# Recognition of a MerR regulator by a nanobody

The surface covered by the nanobody lay on a DNA-binding transcriptional regulator of the MerR family from Bacteroidota. It comprised aromatic and polar side chains from a helix near the start of the chain, together with a short loop and the helix ends on either side of it. All structures here were computed, and every verdict on binding came from assessing those models rather than from measurement.

Target sequence, possibly a single domain of the protein: MNISKLRFWEEQFPSLNPKRDRSGDRKYTQEDINHLTEIVDLVENQGYTIEGAKRALEAKKRKKQEHQAIIDRLTEIKKFMQEIREGLDDKTDETLQSA

Starting nanobody: QVQLVESGGGLVQAGDSLRLSCAASGRTFSNHAMGWFRQALGKEREFVAVIAAGDGKTYYTDSVKGRFTISRDNAKNTVYLQMNSLKPEDTAVYYCARMLSNDPKLFRDVDAAGYWGQGTQVTVSS

Predicted complex (target, then binder):
């Protein structure tokens, strides 16, 4: 992929923003390469327009956030249930000691 | 994978007409803006015409307005360029392109073309 095409992709996808080295040359990290590969795959292999690819990437991000929110909520419920059980165990031990 | 195959080029005299056709493969033809670009010997490839996907609105470079007409047939996955009143200045290799964007701001940008045909030569003698 030539420099002109890289510039084009960066202009169209602000999320693709590699840092520059001291010479002003682009310094693509592995994360940047993975992101560019995802963009090119959507557009060139899956037939999305640039606009469609932006929507698909945003939809994927939203689904991931929704799934993580569910996991976080289940984790909170699990912690709450453990706190209740621990409180009951303490009361049971206290009652046995009193008796 | 998209394949674009142009046809209809040839040698004609000034004032003549030609009709170029571009057959596209693939399932998403109707979702993409389609264009014609041209490259004269020793020059850079330049925008000629683009037809939008949704509303079918057409865009032309100034030198061809009123003489060239771009059209599309989504049922046949084909885009056409009707070229009337040809001039020697129209001599070039004409390339069919599938555009990466439906944003009209990008239709004149060669880098916004994602796929190209092989090109068809149009030569207009005086």
């Amino acid at each position: 992929m030539n420099i002109s095409k890289l510039r084009f992709w960066e202009e169209q996808f602000p999320s693709l923003n590699p840092k520059r080295d001291r010479s002003g040359d682009r310094k693509y990290t592995q994360e940047d390469i993975n992101h560019l590969t995802e963009i090119v795959d959507l557009v060139e292999n899956q037939g999305y327009t640039i606009e469609g690819a932006k929507r698909a990437l945003e939809a994927k991000k939203r689904k991931k956030q929704e799934h993580q929110a569910i996991i976080d909520r289940l984790t909170e419920i699990k912690k709450f249930m453990q706190e209740i059980r621990e409180g009951l165990d303490d009361k049971t031990d206290e009652t046995l000691q009193s008796a | 994978q998209v394949q674009l195959v142009e046809s209809g080029g040839g040698l004609v005299q000034a004032g003549d007409s030609l009709r170029l056709s571009c057959a596209a493969s693939g399932r998403t033809f109707s979702n993409h803006a389609m264009g014609w670009f041209r490259q004269a010997l020793g020059k850079e490839r330049e925008f000629v015409a683009v037809i939008a996907a949704g509303d079918g609105k057409t865009y032309y470079t100034d030198s061809v307005k009123g003489r060239f007409t771009i059209s599309r047939d989504n049922a046949k996955n084909t885009v056409y360029l009707q070229m009337n009143s040809l001039k020697p200045e129209d001599t070039a290799v004409y390339y069919c392109a599938r555009m990466l964007s439906n944003d009209p701001k990008l239709f004149r940008d060669v880098d916004a073309a994602g796929y190209w045909g092989q090109g068809t030569q149009v030569t207009v003698s005086s």

Residues are numbered sequentially along each chain, without an antibody numbering scheme. The starting nanobody reached the target mainly through its third complementarity-determining loop (CDR3), with some contact from CDR1. Each variant carried substitutions in the nanobody and was compared with the reference, the best design up to that point.

## 1. Variant D103E

Asp103 in CDR3, which only grazed target Glu51, was lengthened to glutamate. Predicted binding was essentially unchanged, and the starting design remained the reference. Glu103 lay against Glu51 but also brought a negative charge close to it, so added contact and repulsion may have cancelled.

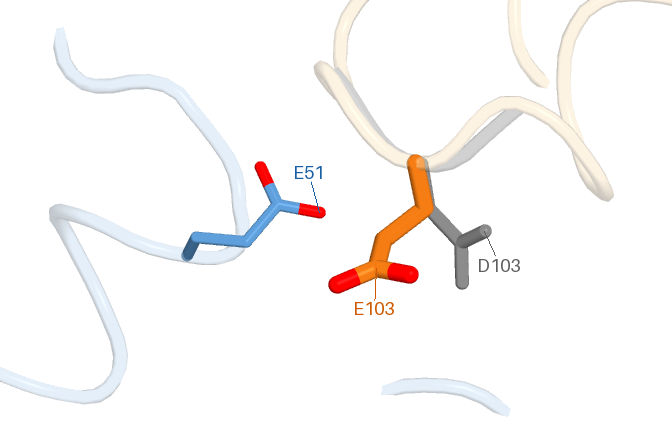
D103E beside target Glu51, with the old side chain gray, the new one orange and target residues blue. The close-ups each come from a single predicted structure, whose polar contacts are dashed; the text follows the consensus of the predictions, so the two can differ.

## 2. Variant S101D

Ser101 in CDR3 donated a hydrogen bond to target Glu51 and was replaced by aspartate. The variant was predicted to bind far more weakly and was discarded. No reliable arrangement of the complex emerged. A serine hydroxyl suits a carboxylate partner, whereas a second carboxylate would be expected to repel it.

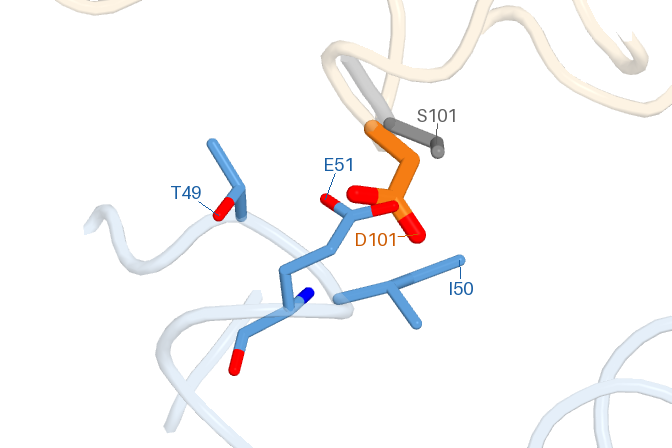
S101D laid onto the reference pose, near target Thr49, Ile50 and Glu51.

## 3. Variant S101K

The same serine, hydrogen-bonded to target Glu51, was changed to lysine. This substitution was predicted to destabilize the complex severely and was not kept. The nanobody could not be placed with confidence. Although lysine complements glutamate in charge, its long side chain may not fit where a small hydroxyl did.

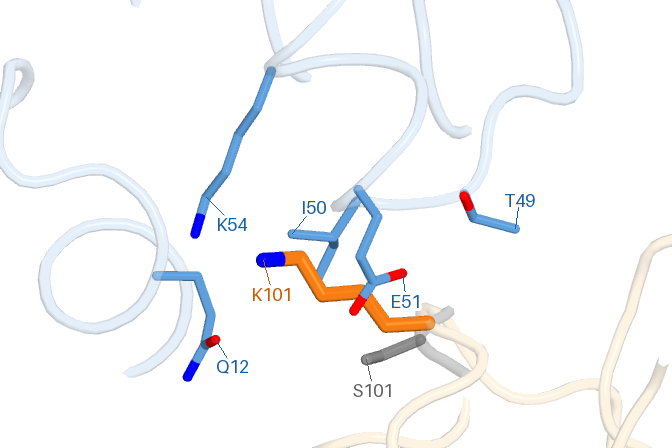
S101K superimposed on the reference pose, with target Gln12, Thr49, Ile50, Glu51 and Lys54.

## 4. Variant Y115N

Tyr115 in CDR3 rested against target Glu44 and hydrogen-bonded to its backbone. Replacing it with asparagine was expected to enhance affinity, and the variant became the reference.

Asn115 made only slight contact with Glu44, and nanobody Leu100 lost its contact with target Phe8. However, nanobody Arg98 gained a hydrogen bond to the backbone of target Val43. Removing the bulky ring may have let CDR3 settle differently, with the benefit arising away from the substituted site.

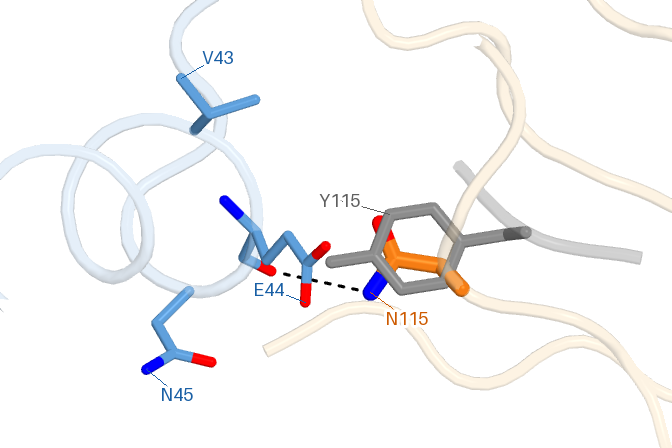
Y115N beside target Val43, Glu44 and Asn45.

## 5. Variant L100G

Leu100 in CDR3 nestled against target Trp9, Val43 and Ile50, and its backbone hydrogen-bonded to that of Ile50. It was reduced to glycine. A large loss of affinity was predicted, and leucine stayed. The model gave no dependable binding geometry. Glycine could still form the backbone bond in principle, but it would leave the hydrophobic patch unfilled and make the loop more flexible.

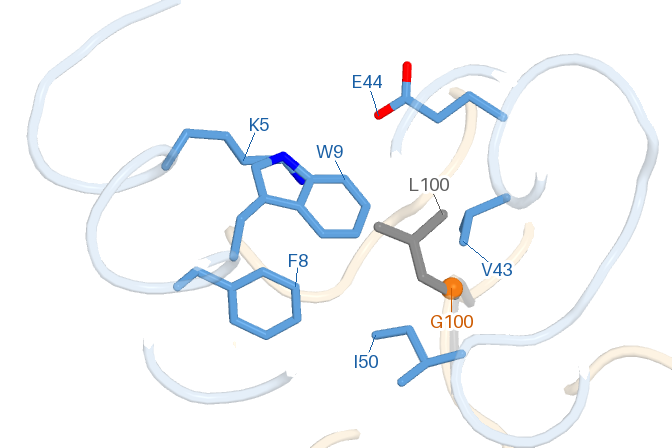
L100G laid onto the reference pose, among target residues including Phe8, Trp9, Val43 and Ile50.

## 6. Variant N102H

Asn102 in CDR3, which in the current reference just brushed target Thr49 and Glu51, became histidine. The variant was predicted to bind more tightly and took over as the reference.

His102 lay against both residues, and its backbone formed a hydrogen bond to Glu51, while neighboring Ser101 lost contact with target Ile50. The flat, polar ring plausibly covered this part of the surface better than the smaller amide.

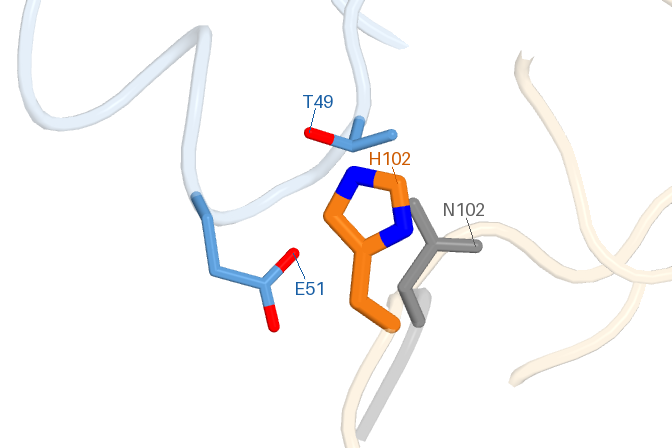
N102H next to target Thr49 and Glu51.

## 7. Variant L106E

Leu106 in CDR3 had only glancing contact with target Phe8 and Gln12 and was exchanged for glutamate. The exchange was expected to hurt badly and was rejected. No trustworthy pose was obtained. Such light contacts hardly explain the size of the effect; a charge beside the aromatic ring may have been unfavorable, or leucine may have supported the shape of CDR3.

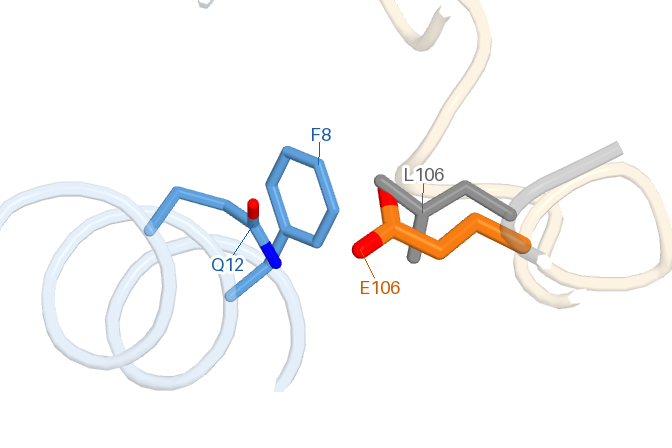
L106E superimposed on the reference pose, near target Phe8 and Gln12.

## 8. Variant S101Q

Glutamine was placed at position 101, where serine hydrogen-bonded to target Glu51. Much weaker binding was predicted, so serine was retained. The position of the nanobody again became uncertain. Glutamine is neutral and can donate hydrogen bonds, which suggested that size and geometry mattered here as well as charge.

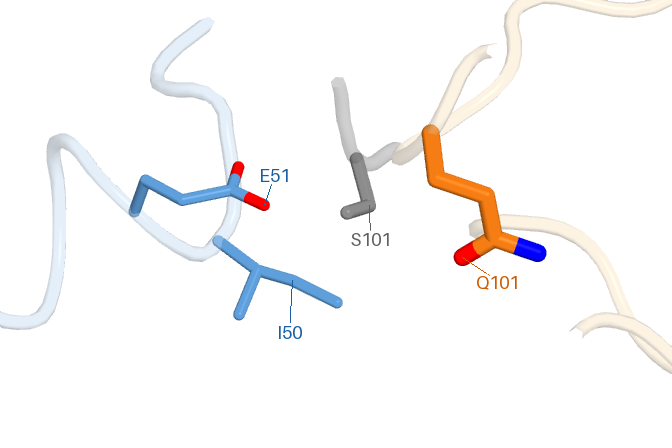
S101Q laid onto the reference pose, beside target Ile50 and Glu51.

## 9. Variant H32Y, D111H

His32 in CDR1, hydrogen-bonded to the backbone of target Gly47, became tyrosine, and Asp111 in CDR3 became histidine. Asp111 had lain against target Ser4, Lys5 and Phe8, with a hydrogen bond to Ser4 and another from its backbone to Lys5. Together the substitutions were predicted to stabilize the complex, and both entered the reference.

Tyr32 kept the bond to Gly47 and added close contact with it, as the absence of a side chain on glycine permits. His111 reproduced the contacts of aspartate, perhaps with a ring better suited to Phe8. Neither substitution could be credited alone.

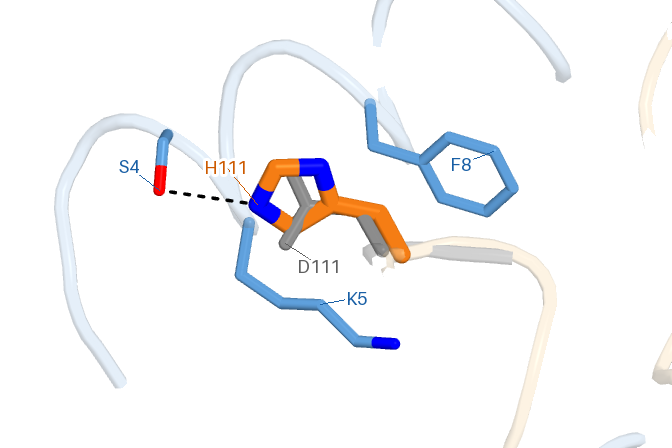
D111H against target Ser4, Lys5 and Phe8.

## 10. Variant H102N, D109N

His102, which contacted target Thr49 and bonded through its backbone to Glu51, reverted to asparagine. Asp109 in CDR3, at the fringe of target Phe8, also became asparagine. Expected affinity stayed about level, and the reference stood.

Asn102 only skimmed its neighbors, while Asn109 settled against Phe8. A gain at one site may have offset a loss at the other, or histidine may have mattered less in this background.

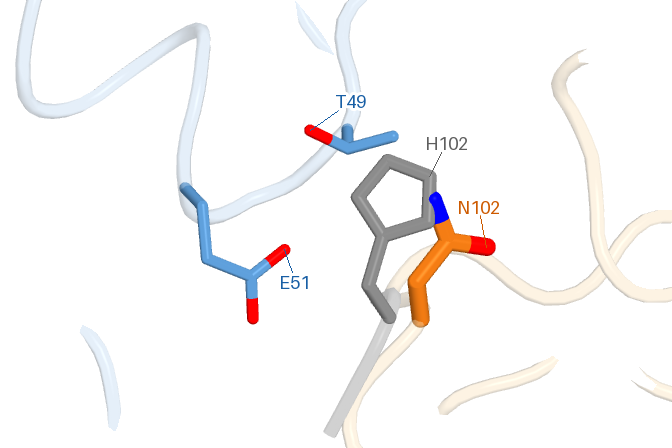
H102N near target Thr49 and Glu51.

## 11. Variant Y32V, R98Y

Tyr32, which lay against target Gly47 and bonded to its backbone, was changed to valine, and Arg98 in CDR3 to tyrosine. The arginine had also touched Gly47 and had hydrogen-bonded to the backbones of target Val43 and Tyr48. The pair was expected to reduce affinity sharply and was dropped.

Neither new residue maintained contact with the target, and nanobody Asn115 lost a hydrogen bond it had by then formed to the backbone of target Glu44. New contacts from Leu106 to target Gln12 and from Asp109 to target Phe8 did not compensate. Losing the bonds around the target loop probably explained the result, although the two substitutions could not be separated.

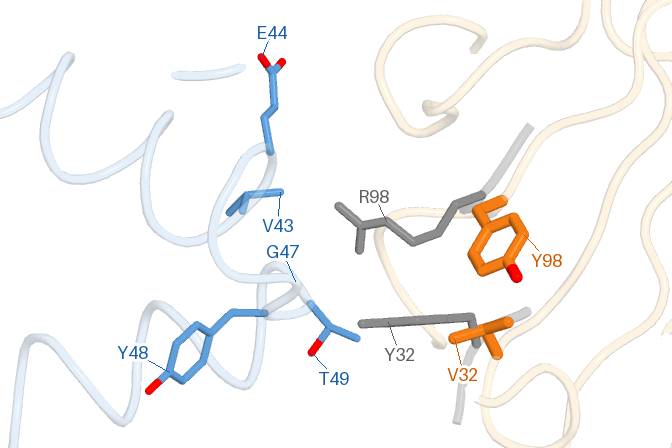
R98Y and Y32V with target Val43, Glu44, Gly47, Tyr48 and Thr49.

## 12. Variant S30Y

Ser30 in CDR1, which had no persistent contact with the target, was enlarged to tyrosine. This was expected neither to help nor to hurt appreciably, and it was not carried forward. Nanobody Leu106 gained contact with target Gln12, but Tyr30 itself remained disengaged, apparently outside the interface.

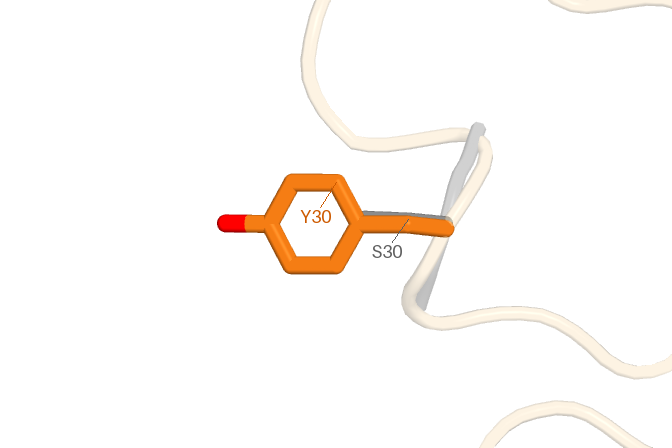
S30Y, with no target residue close enough to be drawn.

## 13. Variant L100D

Aspartate replaced Leu100, the residue set against target Trp9, Val43 and Ile50 and paired with the Ile50 backbone. The complex was predicted to be strongly destabilized, leaving the reference unchanged.

Asp100 preserved the backbone bond and touched Val43 and Ile50, but no longer reached Trp9. Nanobody Tyr32 and Arg98 lost their close contact with target Gly47, and Arg98 lost its bond to Val43. Leu106 and Asp109 gained contacts with target Gln12 and Phe8, respectively, while Asp103 approached the like charge of target Glu51. Considered with the glycine variant, this suggested that backbone pairing was insufficient without a hydrophobic side chain.

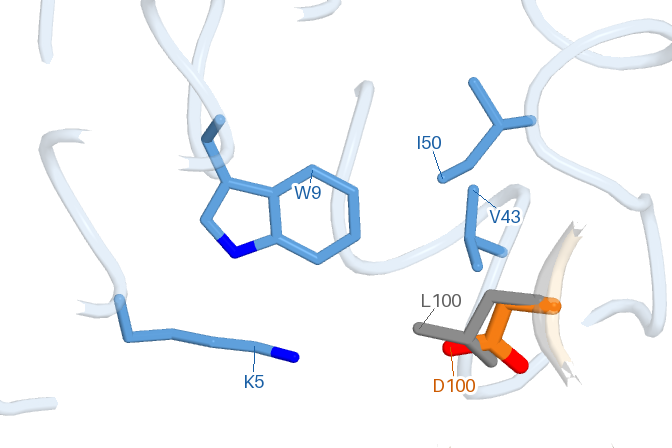
L100D among target Lys5, Trp9, Val43 and Ile50.

## 14. Variant S101D, D109Y

Ser101, the hydrogen-bond partner of target Glu51, became aspartate, while Asp109, scarcely in contact with target Phe8, became tyrosine. This variant was predicted to bind much more weakly and was set aside. Its binding geometry could not be established. Repulsion from Glu51 was a likely contributor, but the share due to Tyr109 was unknown.

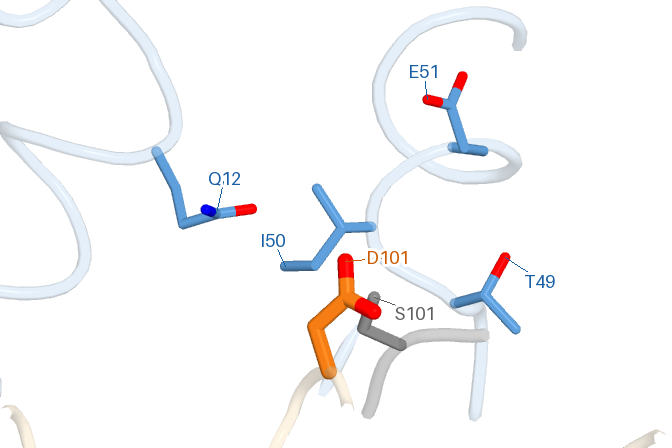
S101D with target Gln12, Thr49, Ile50 and Glu51.

## 15. Variant S101D

Aspartate alone was substituted for Ser101 in the current reference, where the serine still bonded to target Glu51. It was expected to reduce affinity, though less drastically than in the starting design, and was not adopted.

This time the contacts could be read. Asp101 touched target Ile50 and placed its charge near Glu51; the serine hydrogen bond was gone, as was the bond from the His102 backbone to Glu51. Repulsion thus appeared to disturb the neighboring residue too. The milder outcome hinted that Tyr109 had added to the damage in variant 14.

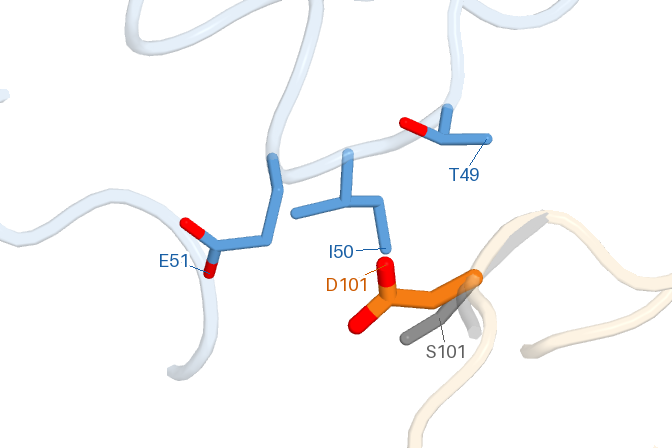
S101D beside target Thr49, Ile50 and Glu51.

## 16. Variant Y32N, H102N

Asparagine replaced both Tyr32, which touched and hydrogen-bonded to target Gly47, and His102, which engaged target Thr49 and Glu51. The variant was predicted to bind about as tightly as the reference, which was kept.

Asn32 merely grazed Gly47 and Thr49, and Asn102 had similarly faint contact with Thr49 and Glu51. These losses did not account for the unchanged prediction. Neither ring appeared essential in this background, which pointed tentatively to the loss of Arg98 as the larger problem in variant 11.

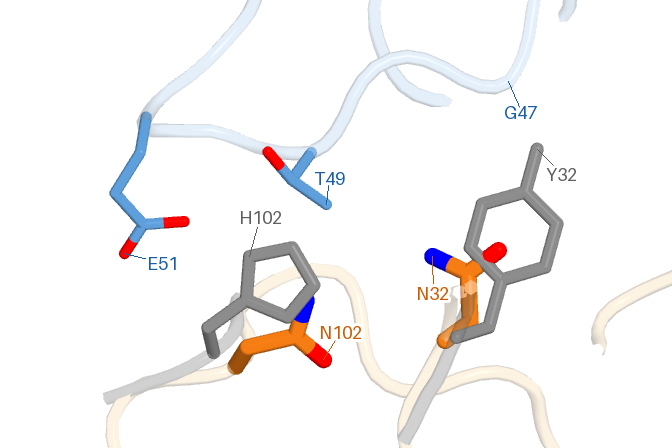
H102N and Y32N near target Gly47, Thr49 and Glu51.

## 17. Variant R98H, H111T

Arg98, which bonded to the backbones of target Val43 and Tyr48 and touched Gly47, was changed to histidine. His111, seated against target Ser4, Lys5 and Phe8, was changed to threonine. A steep fall in affinity was predicted, and neither substitution was kept.

No convincing complex was modelled. Histidine lacks the reach of arginine, and branched threonine may have fitted poorly against the target helix, but either change or both could have been responsible.

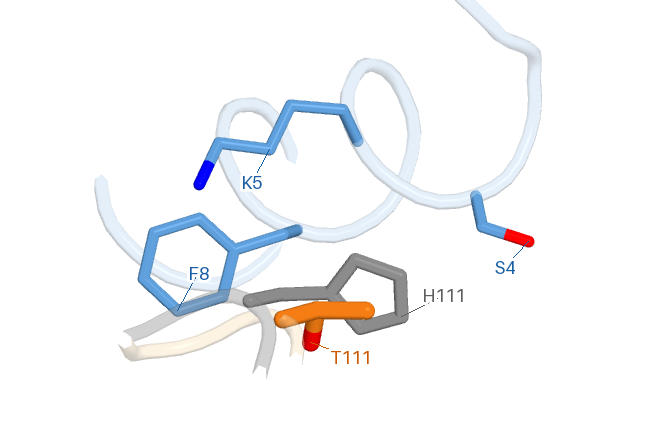
H111T with target Ser4, Lys5 and Phe8.

## 18. Variant L106I

Leu106, in marginal contact with target Gln12, was swapped for isoleucine. Predicted stability hardly moved, so the reference was retained. Ile106 rested against target Phe8, and nanobody Ser101 regained contact with target Ile50. Set beside the glutamate variant, this suggested that nonpolar character mattered more at position 106 than exact shape.

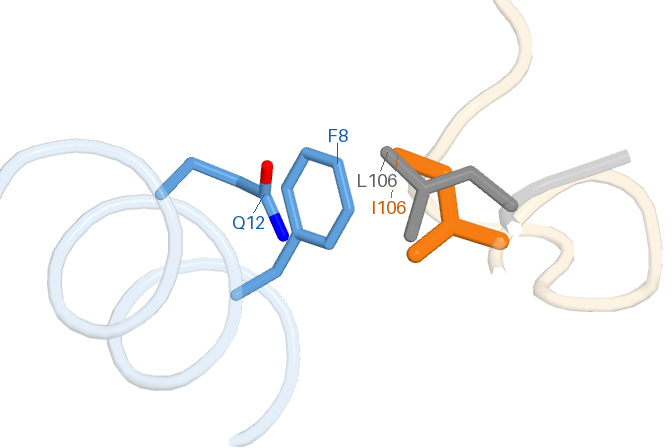
L106I beside target Phe8 and Gln12.

## 19. Variant H111Q

His111 lay against target Ser4, Lys5 and Phe8, hydrogen-bonding to Ser4 and, through its backbone, to Lys5. Its replacement by glutamine was expected to hurt greatly, and histidine remained. The nanobody no longer had a well-defined placement. Since aspartate and histidine had both made these contacts, polarity alone seemed insufficient; the longer, more flexible glutamine may have positioned its polar group poorly.

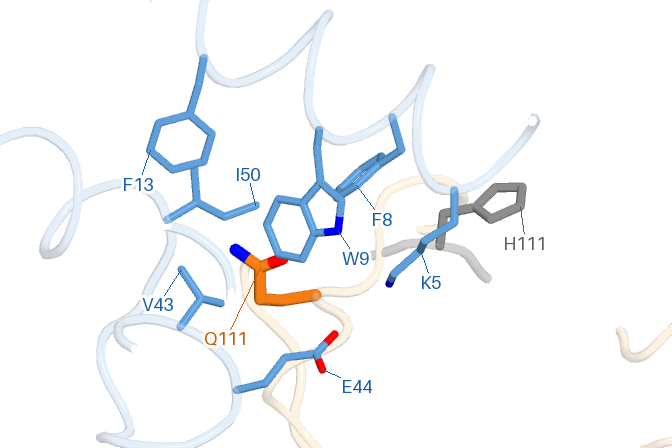
H111Q laid onto the reference pose, with target residues including Lys5, Phe8 and Trp9.

## The resulting design

The best design overall was variant 9, which carried H32Y, N102H, D111H and Y115N. It was predicted to bind far more tightly than the starting nanobody, and its interface was modelled with confidence.

Final nanobody: QVQLVESGGGLVQAGDSLRLSCAASGRTFSNYAMGWFRQALGKEREFVAVIAAGDGKTYYTDSVKGRFTISRDNAKNTVYLQMNSLKPEDTAVYYCARMLSHDPKLFRDVHAAGNWGQGTQVTVSS

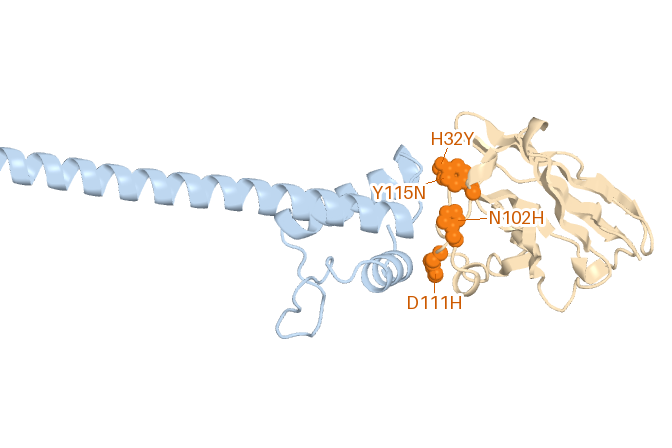
The whole final complex, with the target pale blue, the nanobody pale orange and side chains that differ from the start shown as orange spheres.

## What the target asks of a binder

The predictions favored an interface carried by CDR3. Position 100 needed a hydrophobic side chain such as leucine to cover target Trp9, Val43 and Ile50 while its backbone paired with Ile50. Position 101 preferred the small hydroxyl of serine facing target Glu51. Histidine at 111 suited target Ser4, Lys5 and Phe8, with nanobody Ala112 also against Phe8, and aspartate could make the same contacts at 111. Arginine at 98 supplied long-reaching hydrogen-bond donors for the backbones of target Val43 and Tyr48, although it was only ever replaced alongside another residue.

Around this core, the models favored asparagine over tyrosine at 115 and a nonpolar residue at 106. Tyr32 and His102 added contact around the target loop, but could be exchanged together for asparagine at little predicted cost. The substitutions tried at 30 and 103 made little difference.

The predictions argued against glycine or aspartate at 100, acidic or long side chains at 101, glutamate at 106, glutamine at 111 and, less certainly, any loss of Arg98.